# Designing an antibody Fv against an Mce associated membrane protein

The target is the Mce associated membrane protein from Mycobacterium terramassiliense.

Target sequence (residues named without a prefix): MMQHRVAVEQRHRAVEFTAAAKQGIVTLMAMDFTKAKEDVQQIIDHTTGDFRAEFKQRANDFTAALEQSKVITSVEVNIAALQSMTADSAVVLVAATSRVTNSDGAQKEPRVWRLRVTVASDAGQLKMSKVEFVL

Starting Fv (heavy chain H: and light chain L:, each numbered sequentially): VH: QVQLKESGPDLVQPSQTLSLTCTVSGFSIENAPAHWVRQPPGKGLEWVGTLFLFELALYNSALKSRLSISRDTSKNQVFLKLSSLETEDTAMYYCTRDGDYKNGRYGMQYWGQGTSVTVSS VL: DIQMTQTTSSLSASLGDRVTFSCRASQDIGDNLNWYQQKPDGTVKLLIFYTDNLNSGVPSRFSGSGSGTDYSLTIANLEQEDFATYFCQQYDGGLHTFGSGTKLEIK

Modelled complex:
Amino acid sequence: MMQHRVAVEQRHRAVEFTAAAKQGIVTLMAMDFTKAKEDVQQIIDHTTGDFRAEFKQRANDFTAALEQSKVITSVEVNIAALQSMTADSAVVLVAATSRVTNSDGAQKEPRVWRLRVTVASDAGQLKMSKVEFVL
Amino acid sequence: QVQLKESGPDLVQPSQTLSLTCTVSGFSIENAPAHWVRQPPGKGLEWVGTLFLFELALYNSALKSRLSISRDTSKNQVFLKLSSLETEDTAMYYCTRDGDYKNGRYGMQYWGQGTSVTVSS
Amino acid sequence: DIQMTQTTSSLSASLGDRVTFSCRASQDIGDNLNWYQQKPDGTVKLLIFYTDNLNSGVPSRFSGSGSGTDYSLTIANLEQEDFATYFCQQYDGGLHTFGSGTKLEIK
């Protein structure tokens, strides 16, 4: 049945969009001050659209901030849920927890972030094109 | 319509900690960098620091050991804390924000009216 | 840290004049240079970004130029509202530094 095949294909696409949003958020938020330039380049390479264009313009500022901060941030995505989907894009709601460790090994309290992530196809790869904070 | 409004004490004593609040309306504070800039009486503008995504901040090197910039996204507020105050910290303090990033535009597009802080015994 | 020098602290000029403000960086800042106007009431406005790009709503009589370490702001055909203090600001490498400012006074 054509309808069964379409439904299975859309569920596979939903999983792919959701996975891309989760990985994109980890890439964006997990930072290491000893690898600041590399981390910033990873963010550029794994984003697209307006987000990438805006982030590239601030890449040097972000690198400098990360190096000055002397922190390492780890990230766990707690929840990711598809809100909407088209053939080439999706909106995914993400809740993620960040944990910041100072250069002397002290940890700060975890922070929970709620985000609305738009994922779009860029040359066959799914990448984040918009990231918005949700209250 | 984008608005920024600074608030805090107008008189503090040396060695105390200055705490200022910038209340932002008309946009989310996470969508562009926010800055603190100060101006001592009769002098020029001095950048204090910038707040980026996810609590990441960049500080003026002369102030960084005494300085903390943070946010409360639920109230759309940006904070400045400057510890171990000296009389030289007397200034007008401005909260600023970059404009929309189209076509490579950079710069502090939006400015608050400023709040005057005097550090004196 | 990068130092920004505006050697002239004040300029005097008349309506209709053409004036140029100078700003020098202690090292090459890669055109990462903005200009701001501060009115006597303390209001600050972005005029020019990235050396020579006119901010939205700024009259075309304002222009910026320069490269490397030497930068200029020019106002052609001065008008009443142009009498203010002008600051350059660099942002190369993420750190921000303002010049000391040049005040434009009516002759």

All structures and binding outcomes here are computed predictions, not measurements.

## H:G104A

The predicted call on H:G104A is essentially no change in binding, so the starting design remains the current lead. Neither glycine nor alanine at this CDR-H3 position holds a contact with the target. Neighbouring H:Arg105 settles against the target's Gln57, to no evident benefit.

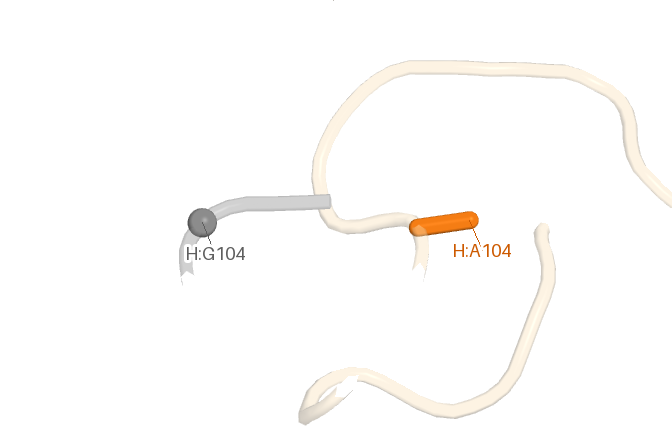
H:G104A, with the old binder laid onto the new pose, the old residue gray and the new orange; target residues, blue in close-ups, are too distant to appear. Here and below, any dashes link polar atoms that lie close in one sampled model; the text counts only contacts that most of the models share.

## H:D98E

The H:D98E variant is predicted to perform like the current lead. In CDR-H3, H:Asp98 forms a salt bridge with the helical target residue Arg58, and glutamate keeps it despite being a methylene longer. The pairing apparently tolerates some extra reach.

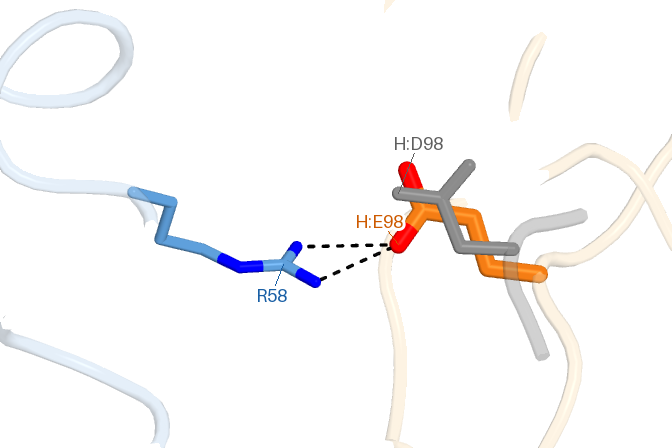
H:D98E beside target Arg58.

## H:Y106W

What H:Y106W produces in the model is much the same binding. H:Tyr106 of CDR-H3 rests against Gln57, while the larger indole also covers Glu54 and Arg58. More aromatic surface seems to buy little on this polar patch, and tyrosine stays.

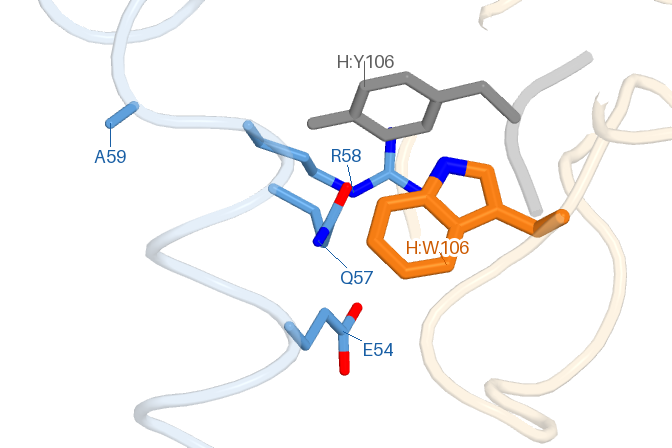
H:Y106W with target Glu54, Gln57, Arg58 and Ala59.

## H:L58P

For H:L58P, the prediction is reduced binding. H:Leu58 of CDR-H2 lies along a target helix, touching Ala64, Ala65 and Gln68. Proline holds none of these, and framework H:Lys64 loses Gln68 too. The missing packing probably explains the drop, though proline may also strain the backbone.

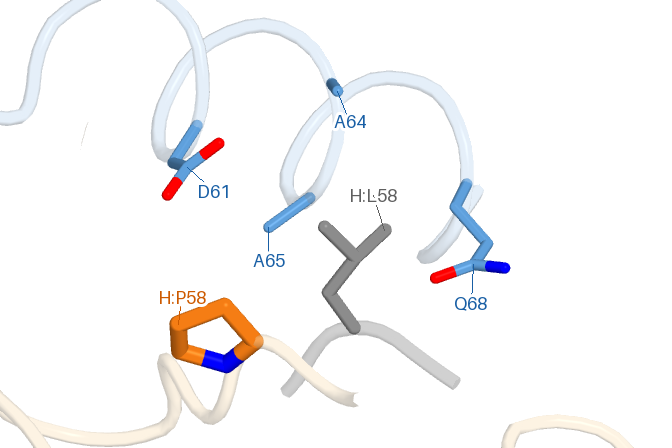
H:L58P with target Asp61, Ala64, Ala65 and Gln68.

## H:F54Y

With H:F54Y, the binder is expected to underperform the current lead. H:Phe54 of CDR-H2 nestles among Leu28, Met29, Trp113 and Phe133. Tyrosine hydrogen-bonds to the Met29 backbone but gives up Leu28 and Phe133, and H:Tyr59 loses its backbone hydrogen bond to Gln68. Accommodating a hydroxyl in this hydrophobic pocket appears to cost more than it returns.

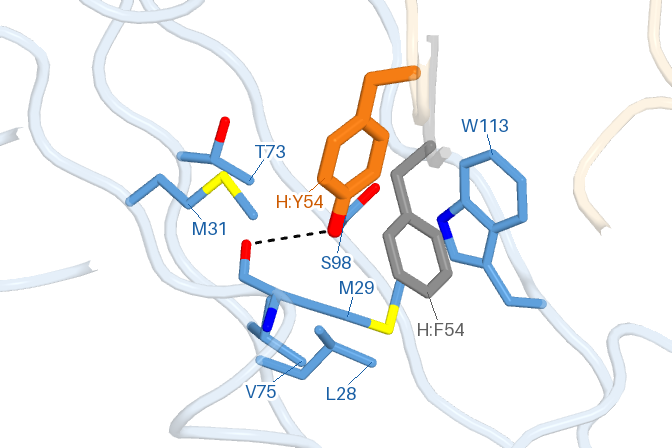
H:F54Y among target residues including Leu28, Met29, Met31 and Trp113.

## H:G104T

H:G104T leaves computed binding about where it was. Threonine, like glycine and alanine, finds no lasting partner on the target. A hydrogen bond appears elsewhere, between H:Thr73 and Arg111, but the swap is not carried forward.

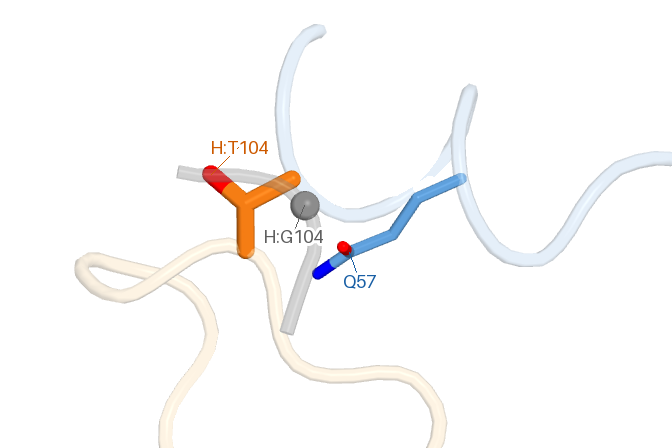
H:G104T near target Gln57.

## H:D98N

The predicted call on H:D98N is sharply reduced binding. Asparagine has nearly the shape of aspartate but no charge, and the Arg58 salt bridge disappears. The pose shifts, parting H:Phe52 from Phe62 and H:Tyr101 from Glu54. Since glutamate is tolerated, the negative charge is very likely what matters.

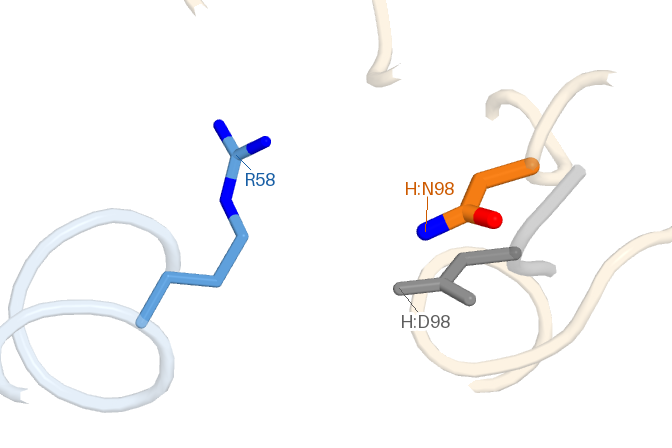
H:D98N with target Arg58.

## H:F54S

The H:F54S variant falls far below the current lead in predicted binding. The model cannot place it reliably on the target, so there are no new contacts to read. Small, polar serine presumably cannot fill the space among Leu28, Met29, Trp113 and Phe133, suggesting that the phenyl ring anchors the complex.

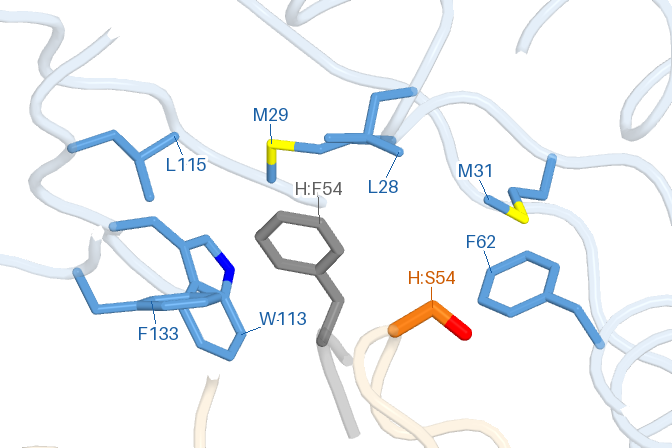
H:F54S laid onto the earlier design's pose, with target residues including Leu28, Met29, Trp113 and Phe133.

## H:L56F

What H:L56F yields is weaker modelled binding. H:Leu56 of CDR-H2 touches Phe62 and Ala65; phenylalanine keeps Phe62, loses Ala65 and reaches Met31 and Leu66. The contacts alone do not explain the decline, although the rigid ring may be too bulky to sit comfortably.

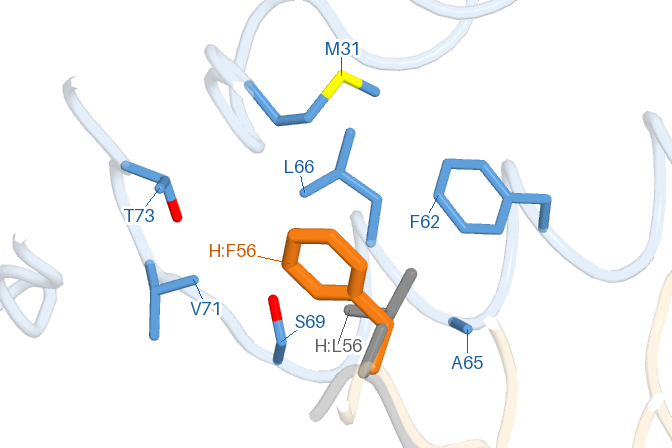
H:L56F with target residues including Met31, Phe62, Ala65 and Leu66.

## H:E30T

For H:E30T, the prediction is enhanced binding, and this variant becomes the current lead. H:Glu30 of CDR-H1 leans on Phe133, whereas threonine only grazes it. Framework H:Arg71 and H:Thr73 now meet that ring, and H:Arg71 gains a backbone hydrogen bond with Arg111. The benefit looks indirect: removing a long, charged side chain from beside a hydrophobic ring may let the framework approach.

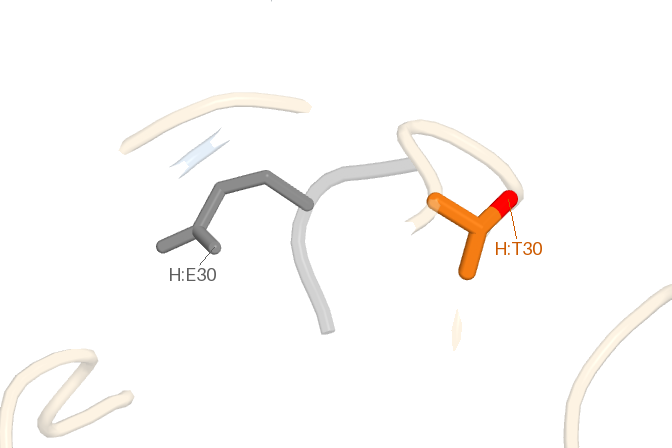
H:E30T, with the old binder laid onto the new pose and no target residue near enough to draw.

## H:R105W

Adding H:R105W gives a binder predicted to trail the current lead. H:Arg105 of CDR-H3 only brushes Gln57, and tryptophan makes a backbone hydrogen bond with Arg58. However, the newly gained framework contacts with Arg111 and Phe133 vanish, which plausibly outweighs the local gain.

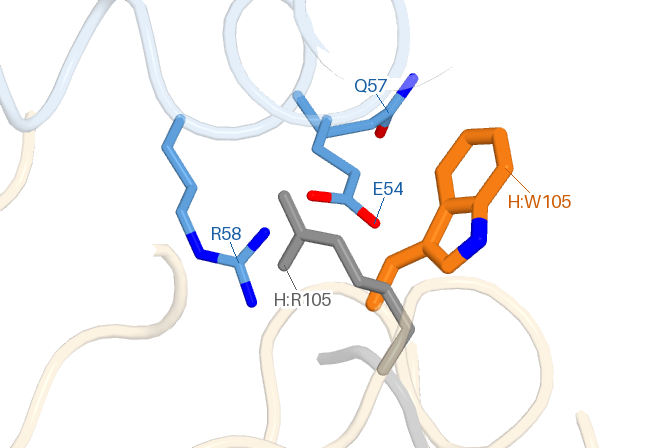
H:R105W with target Glu54, Gln57 and Arg58.

## H:Y106K

H:Y106K produces tighter predicted binding and joins H:E30T in the current lead. The tyrosine by now only skims Gln57. Lysine runs along Gln57 and Arg58 and forms a salt bridge with Asp61, while H:Tyr101 picks up Ala53. Tryptophan's broader contact brought no gain earlier, so charge pairing is the likelier cause.

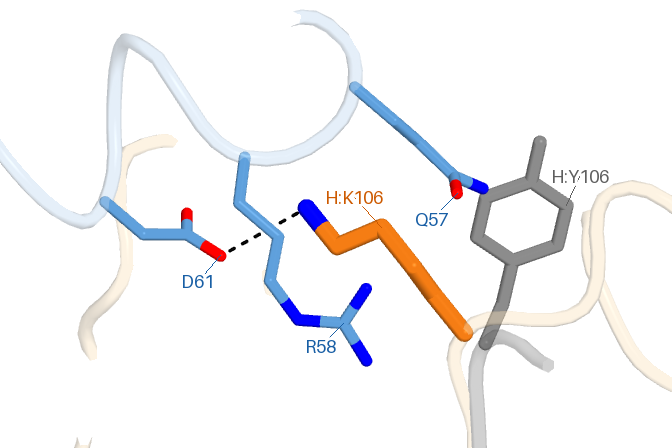
H:Y106K with target Gln57, Arg58 and Asp61.

## H:K106V

The computed call on H:K106V is reduced binding, so lysine stays. Valine still touches Gln57 and Arg58 but cannot pair with Asp61. That supports a role for the salt bridge, with the caveat that other contacts rearrange too: H:Arg71 lets go of Arg111, Trp113 and Phe133.

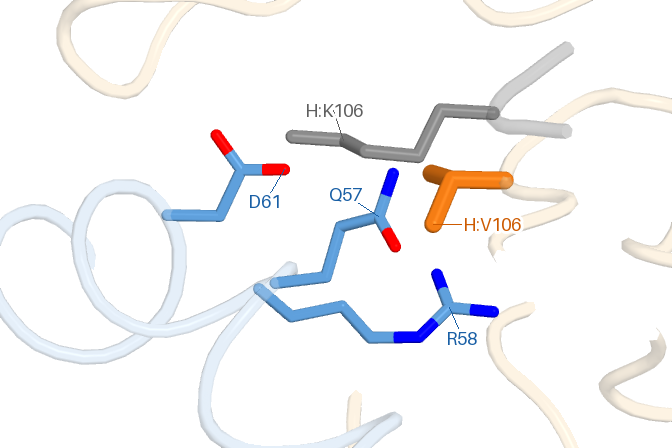
H:K106V with target Gln57, Arg58 and Asp61.

## H:A32P

The H:A32P variant is expected to match the current lead and is not kept. H:Ala32 of CDR-H1 has only glancing contact with Glu54, and proline is similarly peripheral to Glu54 and Arg58. H:Ile29 reaches Phe133 without apparent effect. Unlike at H:Leu58, proline here has little packing to disrupt.

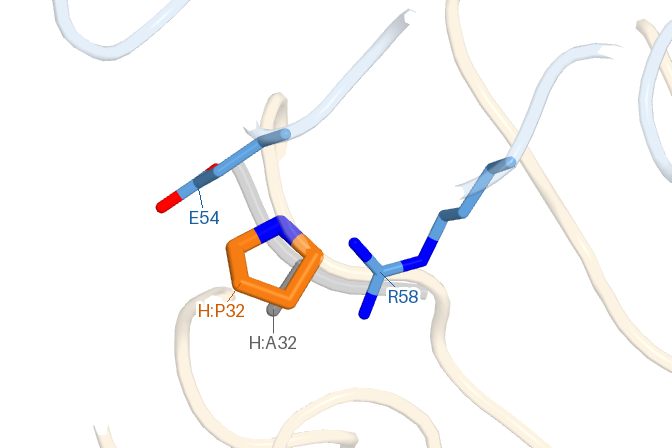
H:A32P with target Glu54 and Arg58.

## H:F54M

What H:F54M gives is weaker predicted binding. Methionine retains Leu28, Met29, Trp113 and Phe133 but misses Leu115, which phenylalanine reaches in the current lead. H:Arg71 also comes away from Trp113 and Phe133. Hydrophobicity alone seems insufficient; the pocket probably prefers a flat, nonpolar ring.

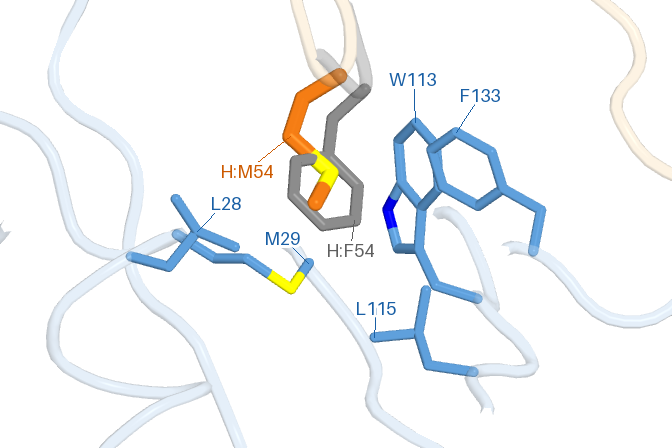
H:F54M with target Leu28, Met29, Trp113, Leu115 and Phe133.

## H:L56V

For H:L56V, the prediction is no appreciable change in binding, and leucine stays. In the current lead H:Leu56 touches Met31, Phe62, Ala65 and Leu66, while valine keeps only Phe62 and Leu66. Set beside phenylalanine, this suggests that the site accepts trimming more readily than added bulk.

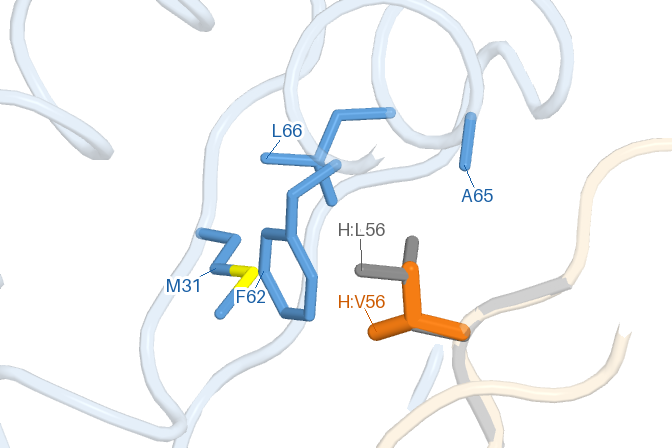
H:L56V with target Met31, Phe62, Ala65 and Leu66.

## H:E30T + H:Y106K

The best design overall carries H:E30T + H:Y106K. It is predicted to bind far better than the starting Fv, and its interface is modelled with confidence.

Final sequence: VH: QVQLKESGPDLVQPSQTLSLTCTVSGFSITNAPAHWVRQPPGKGLEWVGTLFLFELALYNSALKSRLSISRDTSKNQVFLKLSSLETEDTAMYYCTRDGDYKNGRKGMQYWGQGTSVTVSS VL: DIQMTQTTSSLSASLGDRVTFSCRASQDIGDNLNWYQQKPDGTVKLLIFYTDNLNSGVPSRFSGSGSGTDYSLTIANLEQEDFATYFCQQYDGGLHTFGSGTKLEIK

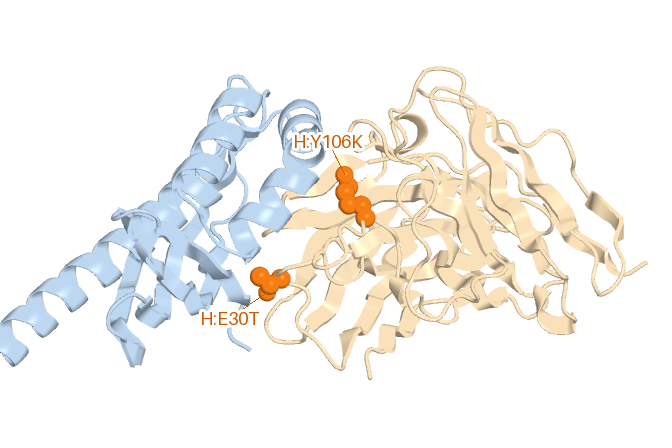
The whole final complex, with the target pale blue, the binder pale orange and the side chains from H:E30T + H:Y106K as orange spheres.

## What this target wants from a binder

The predictions favor a hydrophobic core built on CDR-H2. H:Phe54 fills the pocket of Leu28, Met29, Trp113, Leu115 and Phe133, where tyrosine, methionine and especially serine do worse. Along the adjacent helix, they favor a modest aliphatic side chain at H:56, either leucine or valine, and leucine at H:58. H:Phe52 against Phe62, the salt bridge from H:Glu55 to Arg111 and a backbone hydrogen bond from L:Gly94 to Asp61 also feature, though no swap tests them.

In CDR-H3, the predictions favor complementary charges: an acid at H:98 for Arg58 and lysine at H:106 for Asp61. At H:30, threonine is preferred to glutamate, apparently because it lets the framework reach Phe133.

The changes to avoid, on these predictions, are neutralizing H:Asp98, replacing H:Phe54, putting proline at H:58 and adding aromatic bulk at H:56 or H:105. The small swaps tried at H:32 and H:104 are tolerated but bring no predicted gain.